Designing a nanobody against an Acinetobacter Rieske (2Fe-2S) protein

Target Rieske protein sequence: MQAHSLISWSSLKPLQPAYALAVNVDLMVLRLEDDDAEQVVVMYGRCQHRGALMADAHIQGDKIVCGLHGSHYIYKTGINPRYLNKNLQKFKAWGRERSGFCRFRRN

Starting nanobody (VHH) sequence: EVQLQASGGGLVQAGGSLRLSCAASRSIDDLNTMGWYRQAPGKQRELVASISSSGGTHYPDSVKGRFAISRDNAENTVYLQMNSLKPEDTAVYYCNTLLWNARQFWGQGTQVTVSS

Computed backbone of the complex, before any changes:
Amino acid sequence: MQAHSLISWSSLKPLQPAYALAVNVDLMVLRLEDDDAEQVVVMYGRCQHRGALMADAHIQGDKIVCGLHGSHYIYKTGINPRYLNKNLQKFKAWGRERSGFCRFRRN
Amino acid sequence: EVQLQASGGGLVQAGGSLRLSCAASRSIDDLNTMGWYRQAPGKQRELVASISSSGGTHYPDSVKGRFAISRDNAENTVYLQMNSLKPEDTAVYYCNTLLWNARQFWGQGTQVTVSS
């Protein structure tokens, strides 16, 4: 259950998806607004439709939208509201502003 | 393994309200997300509400402003408050959880019928 450092906290801009690679897994890292109770979301970084990088996606409301074919997911949960079996895994994650890193725990 | 027990369905007049409950067999603090889906005859099952582990909620436009999802961690229960019900809301309602490892578990459905 070891936590892993992913990316510098200062490199993250709110609601701008970022890429990280950890434990041989492509990840999407999304820093949330400072007034959000959840600091950061980390999810599996490949869209279920043809594997496009989710770090290249854009945010629209409460969803992250894959640019290749418009697949969308609720970014706080990983749920694909259109297709029940196409969810993206979300990982426990947190930021440490004073230490400078975003961290996550796999499983 | 998570077992989910949905309850609270019934027959209600249009404009009325119902509150659905979904009891989980393990602490909902350990779950990634809980959600409610519905399926009308001849239609695909669709998401109507979700709540993340941090309390963030999501609703499709068809129910936004009328339905409210909430959680009670002490009772391991998630609720769906449904207000201003319409005949189009008639469906079997299912609760669902998504674990941190992305595995999905479903409850049995509860029927909601809205008469005009």

The site lies mostly on target loops. The binder's CDR1 meets target T77 and I79, CDR2 reaches E38, D62 and the strand residue I74, and CDR3 lies along N87 and Q89 to K92. The binder's framework covers target P81 and L84.

Every structure here, and every gain, loss or neutral result, is a computational estimate rather than a measurement. Numbering is sequential along each chain and follows no antibody scheme. Each candidate makes substitutions in the parent sequence, meaning the best binder so far, and they are discarded unless said to be kept.

1. In the binder's CDR3, L98 rests against target N87 and N101 grazes target Q89. With L98V and N101L, does the binder become less sticky? Yes, it is predicted to be far less sticky. No reliable bound arrangement emerges. Valine may be too short to fill leucine's place, but either substitution could be responsible.

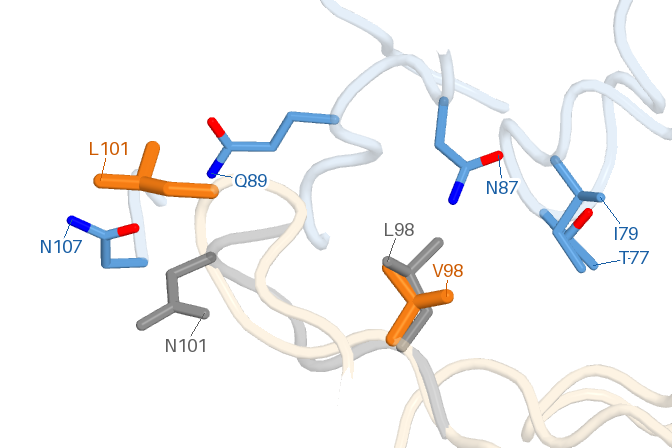
L98V and N101L are laid onto the parent's pose near target T77, I79, N87 and Q89, with old side chains gray, new ones orange and target residues blue. The close-ups each come from a single predicted structure, whose polar contacts are dashed; some don't hold up in repeat predictions, and the text doesn't count them.

2. Binder N32 in CDR1 brushes target T77 and K90, while G56 in CDR2 has no steady partner. If we introduce N32D and G56Q, should the binder improve? No, expect a steep decline. The complex is too uncertain to show whether the added charge or the loss of flexible glycine is at fault.

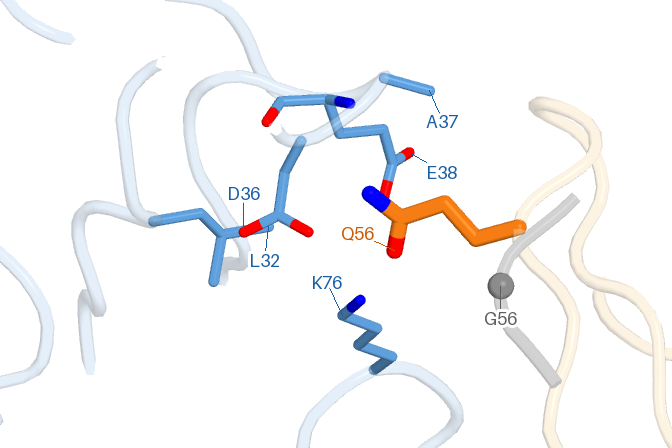
G56Q is shown with target D36, E38 and K76.

3. In CDR3, binder A102 sits against target Q89, which N101 only skims. Will the target be bound less tightly after N101L and A102N? Yes, less tightly, by prediction. The binder cannot be placed with confidence, so contacts offer no explanation.

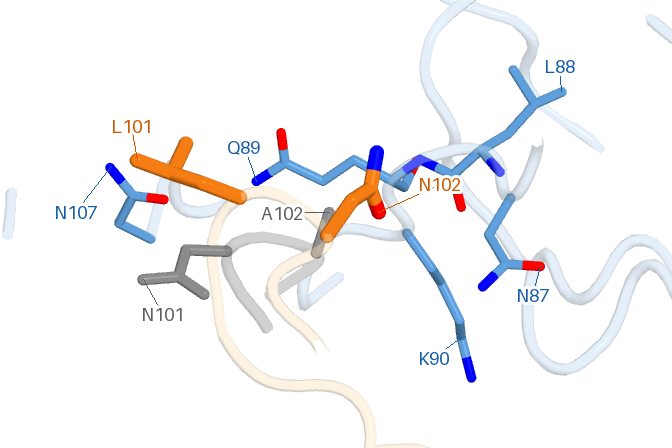
N101L and A102N are overlaid on the parent's pose beside target N87, Q89 and N107.

4. Binder S50 in CDR2 lightly touches target I74 and I79, as binder N101 does target Q89. Do S50Y and N101D impair binding? Yes, predicted binding is severely impaired. There is no dependable structure to inspect, though a bulky ring may not fit where serine sits.

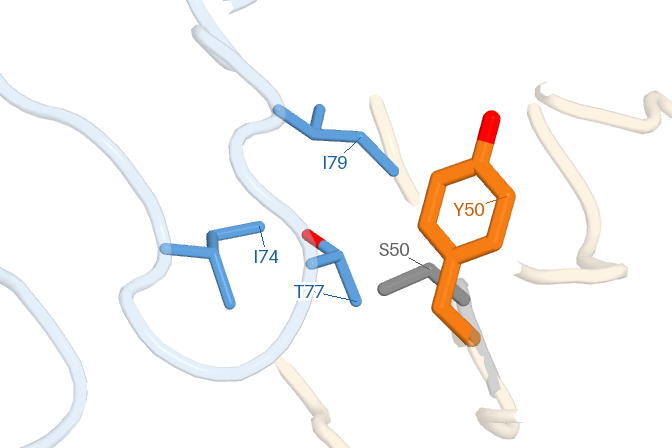
S50Y appears beside target I74, T77 and I79.

5. Binder N32 has glancing contact with target T77 and K90, and binder N101 with target Q89. Is the candidate with N32H and N101L less sticky? Yes, it is computed to be much less sticky, and its placement is uncertain. All three candidates carrying N101L have lost ground, which casts suspicion on that leucine without isolating it.

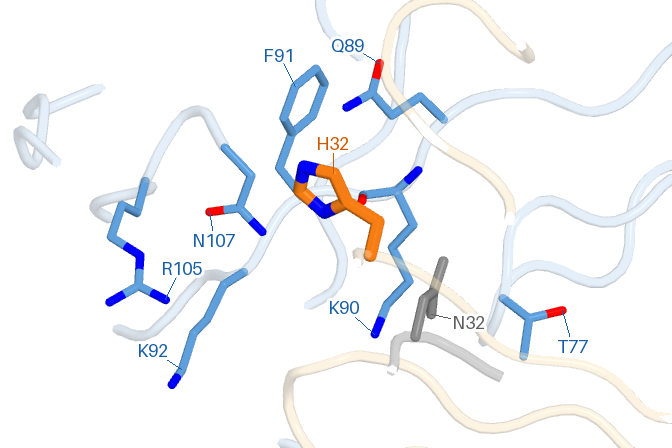
N32H is drawn with target T77, Q89, K90 and K92.

6. Binder H58 in CDR2 hydrogen-bonds to target D62 and leans on I74, while binder N101 skims target Q89. Should H58Y and N101D improve the binder? Yes, an improvement is expected, and both enter the parent sequence. Y58 lies against target D62, K63 and I74 and hydrogen-bonds to K63, whereas D101 only grazes target Q89 and N107. The larger ring plausibly covers the strand residues better, although the two effects are not separated.

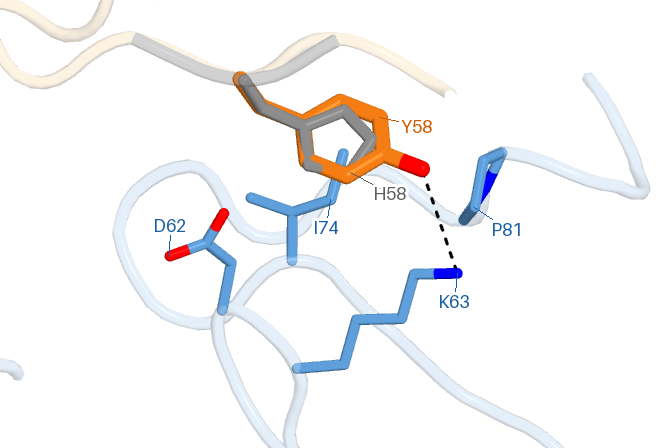
H58Y is shown among target D62, K63, I74 and P81.

7. Binder Y58 hydrogen-bonds to target K63, and Q104 in CDR3 to the backbone of target L84. Will the target be held less tightly after Y58F and Q104N? Yes, the modelled hold is weaker. F58 keeps the packing on target D62, K63 and I74 but has no hydroxyl to bond with, and the shorter N104 only brushes target L84 and N87. Either lost hydrogen bond could account for the decline.

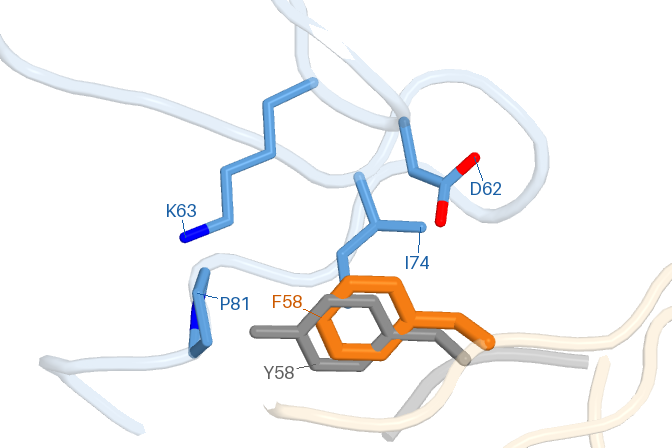
Y58F is shown with target D62, K63, I74 and P81.

8. Binder S50 skims target I74, T77 and I79, and binder Y58 covers target D62, K63 and I74. Do S50T and Y58K impair binding? Yes, predicted binding falls sharply. No trustworthy complex results. Trading a ring for a positive charge beside target K63 may be costly, as may threonine's extra bulk.

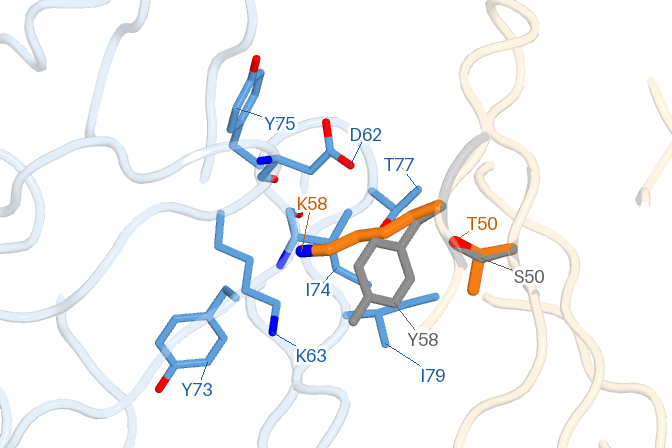
S50T and Y58K are laid onto the parent's pose near target D62, K63, I74 and I79.

9. Binder W100 in CDR3 lies against target K90, F91 and K92 and makes a backbone hydrogen bond to Q89. Does W100Y make the binder less sticky? No, it is predicted to be about equally sticky, and the parent sequence keeps W100. Tyrosine preserves these contacts, and binder N32 gains packing against target K90. A smaller aromatic with a polar group seems able to do the same job.

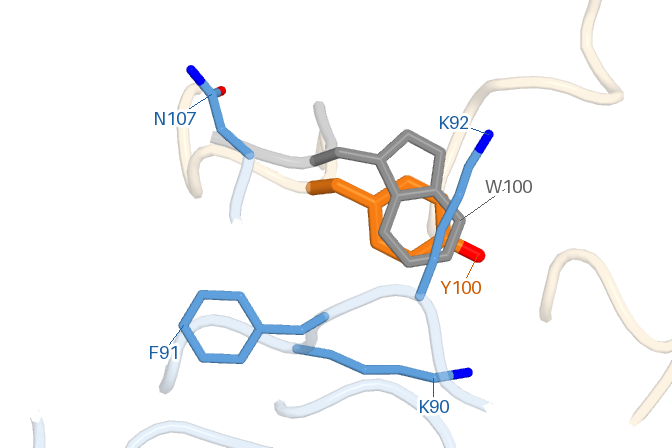
W100Y is drawn beside target K90, F91, K92 and N107.

10. Binder S50 lies just within reach of target I74, T77 and I79, and binder Y58 engages target D62, K63 and I74. If we introduce S50K and Y58L, should we expect improvement? No, expect a large decline. The bound geometry is unresolved, but lysine may crowd a largely nonpolar patch, and leucine lacks tyrosine's flat face and hydroxyl.

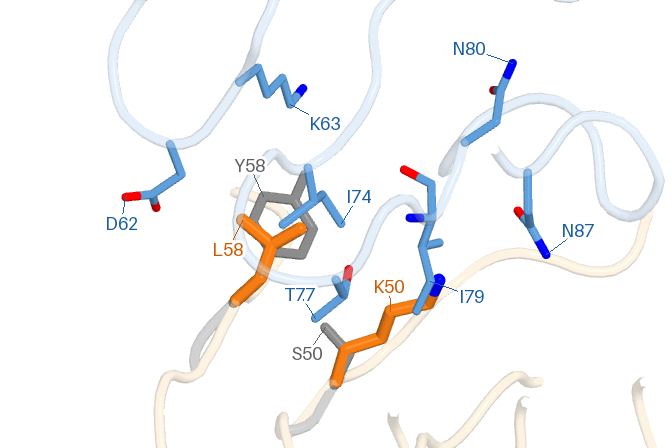
S50K and Y58L are overlaid on the parent's pose with target D62, K63, I74, T77 and I79.

11. Binder W100 spans target Q89 to K92, while binder S50 brushes target I74, T77 and I79. Will the target be bound less tightly after S50Y and W100Q? Yes, far less tightly in the prediction, with no convincing placement. Glutamine gives up the aromatic surface, but S50Y also features in an earlier loss, so the blame cannot be divided.

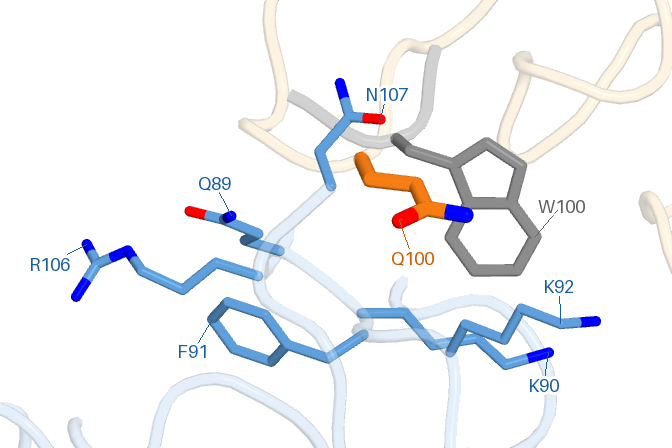
W100Q appears with target Q89, K90, F91 and K92.

12. Binder S53 in CDR2 grazes target K90, and binder L98 now only skims target T77, I79 and N87. Do S53L and L98V impair binding? Yes, computed binding is badly impaired. No reliable complex emerges, and such light contacts do not explain the loss. L98V has now appeared in two steep declines, so leucine may help support CDR3.

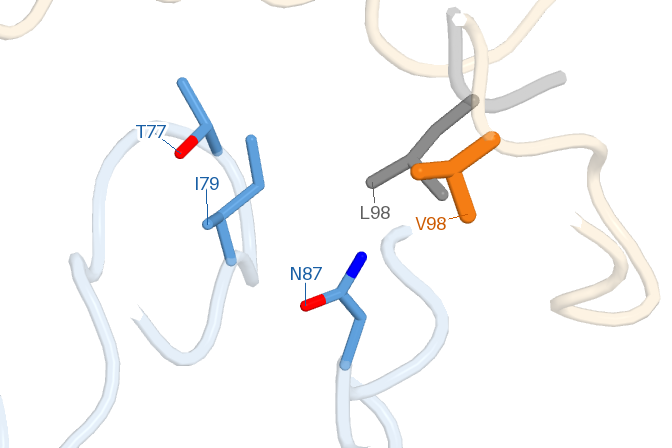
L98V is shown near target T77, I79 and N87.

13. Binder A102 rests on target Q89. With A102N alone, does the binder become less sticky? No, it is predicted to become stickier, and A102N joins the parent sequence. Asparagine keeps the contact and adds a hydrogen bond to the backbone of target N87, the likely source of the gain. This points to N101L as the trouble in candidate 3, although the parent sequence differs.

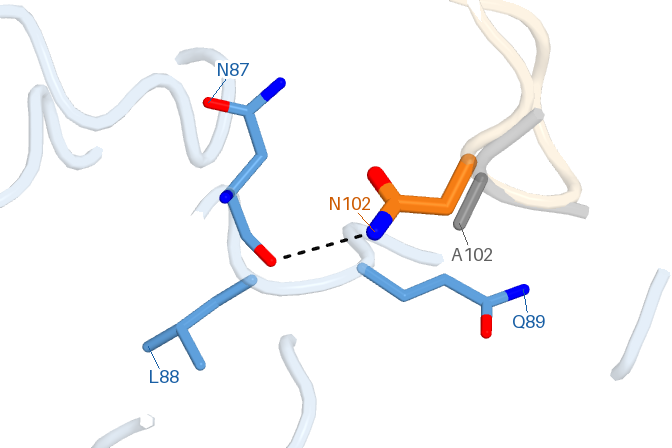
A102N is drawn with target N87, L88 and Q89.

14. In CDR2, binder S52 lightly touches target K76 and T77, and binder S53 grazes target K90. Should S52L and S53K improve the binder? No, expect a decline. L52 settles against K76 and T77, K53 finds no steady partner, and binder D30 gains a salt bridge to target K92. The added contacts do not explain the loss, though a lysine may be unwelcome near this lysine-rich surface.

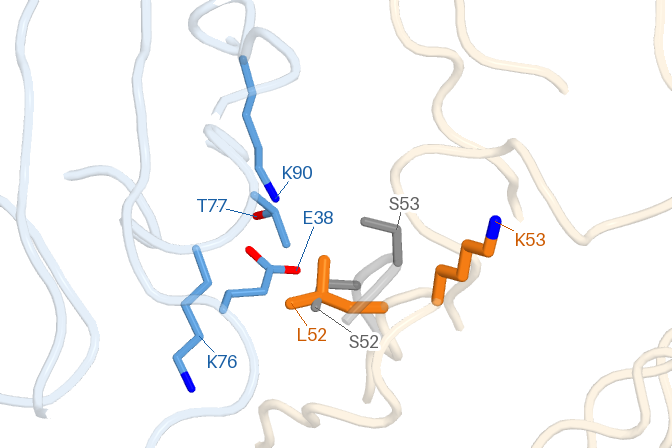
S52L and S53K are shown with target E38, K76, T77 and K90.

15. Binder T33 in CDR1 presses on target T77 and I79, and binder G56 now brushes target K76. Will the target be bound less tightly after T33A and G56S? No, it is predicted to be bound far more tightly, and both enter the parent sequence. A33 keeps only the T77 contact, while S56 packs against K76 and hydrogen-bonds to it. Elsewhere, binder D30 gains a salt bridge to target K92, and binder N32 and Y58 gain packing on target K90 and P81, respectively. The smaller alanine may let the loops settle while serine adds a polar anchor, but neither is tested alone.

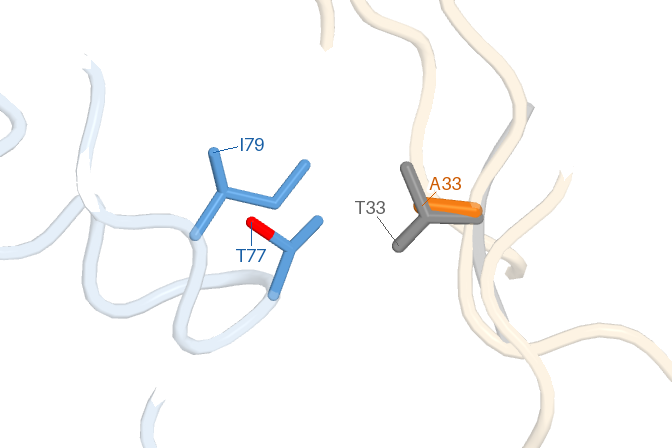
T33A appears beside target T77 and I79.

16. Binder S52 skims target K76 and T77, and binder W100 lies along target Q89 to K92. Do S52Y and W100F impair binding? Yes, a severe loss is predicted, and the binder's position is uncertain. Since tyrosine is tolerated at 100, crowding at 52 is a reasonable suspect, though phenylalanine also lacks the polar group that tryptophan and tyrosine each carry.

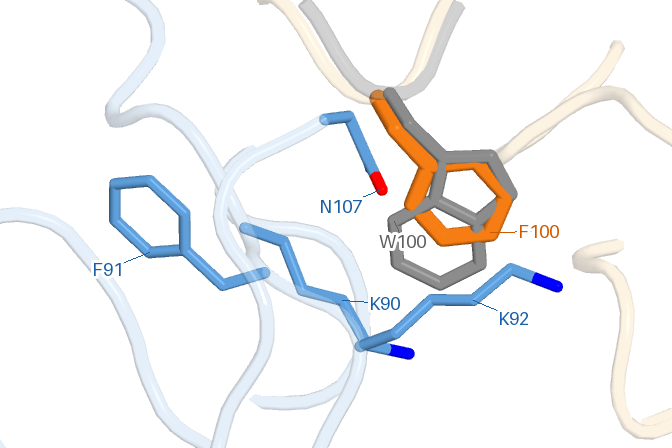
W100F is shown with target K90, F91, K92 and N107.

17. Binder D30 in CDR1 pairs with target K92, while binder N102 bonds to the target's N87 backbone and rests on Q89. With D30Y and N102W, is the binder less sticky? Yes, far less sticky, by prediction. Y30 has no steady partner, and W102 lies against N87 and Q89 without the hydrogen bond. Binder N32 and L98 also lose their packing on target K90 and I79, respectively. Aromatic bulk appears a poor trade for these polar interactions, though each substitution's share is unknown.

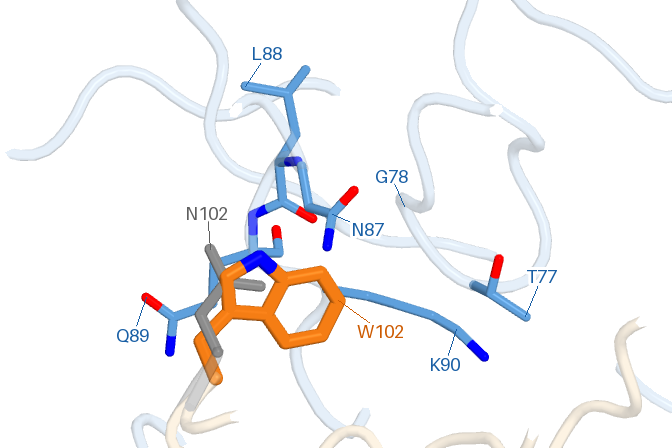
N102W is drawn near target N87, L88, Q89 and K90.

The best design overall is candidate 15, which carries T33A, G56S, H58Y, N101D and A102N. It is predicted to bind far better than the starting nanobody, with a confidently modelled interface.

Final sequence: EVQLQASGGGLVQAGGSLRLSCAASRSIDDLNAMGWYRQAPGKQRELVASISSSGSTYYPDSVKGRFAISRDNAENTVYLQMNSLKPEDTAVYYCNTLLWDNRQFWGQGTQVTVSS

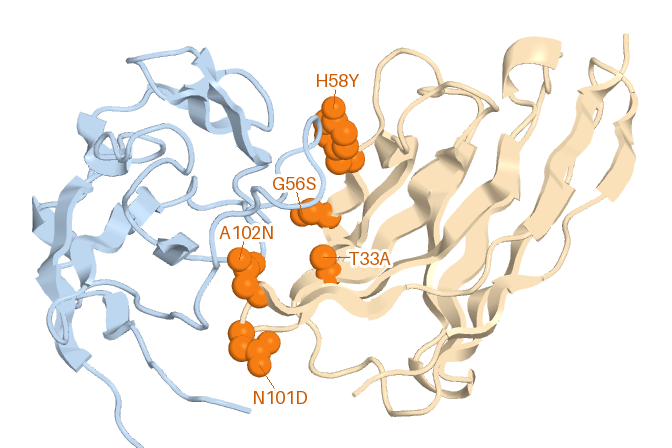
The final complex shows the target in pale blue and the binder in pale orange, with side chains that differ from the start as orange spheres.

The predictions favor two aromatic anchors on the binder: tyrosine at 58, over target D62, K63, I74 and P81, and tryptophan or tyrosine at 100, along target K90 to K92. The hydrogen bond from Y58 to target K63 is absent from the final model, so packing seems its more lasting role. Binder L98 meets target I79, while framework L47 covers target P81 and framework Y37, R45 and W106 surround target L84.

Around these, the favored design pairs polar side chains with target loops. Binder D30, S54 and S56 engage target K92, E38 and K76, respectively, and the amides of binder N32, N102 and Q104 bond to the target backbone at T77, N87 and L84. Only A102N shows a predicted gain in isolation, since alanine at 33 and aspartate at 101, like the other kept substitutions, arrive with a partner.

The predictions also favor keeping binder positions 33, 50, 52 and 53 small. They argue against leucine at 101, shorter side chains at 98 and 104, nonaromatic residues at 58 and 100, and large rings at 30 and 102, with the caution that each of these warnings rests on paired substitutions.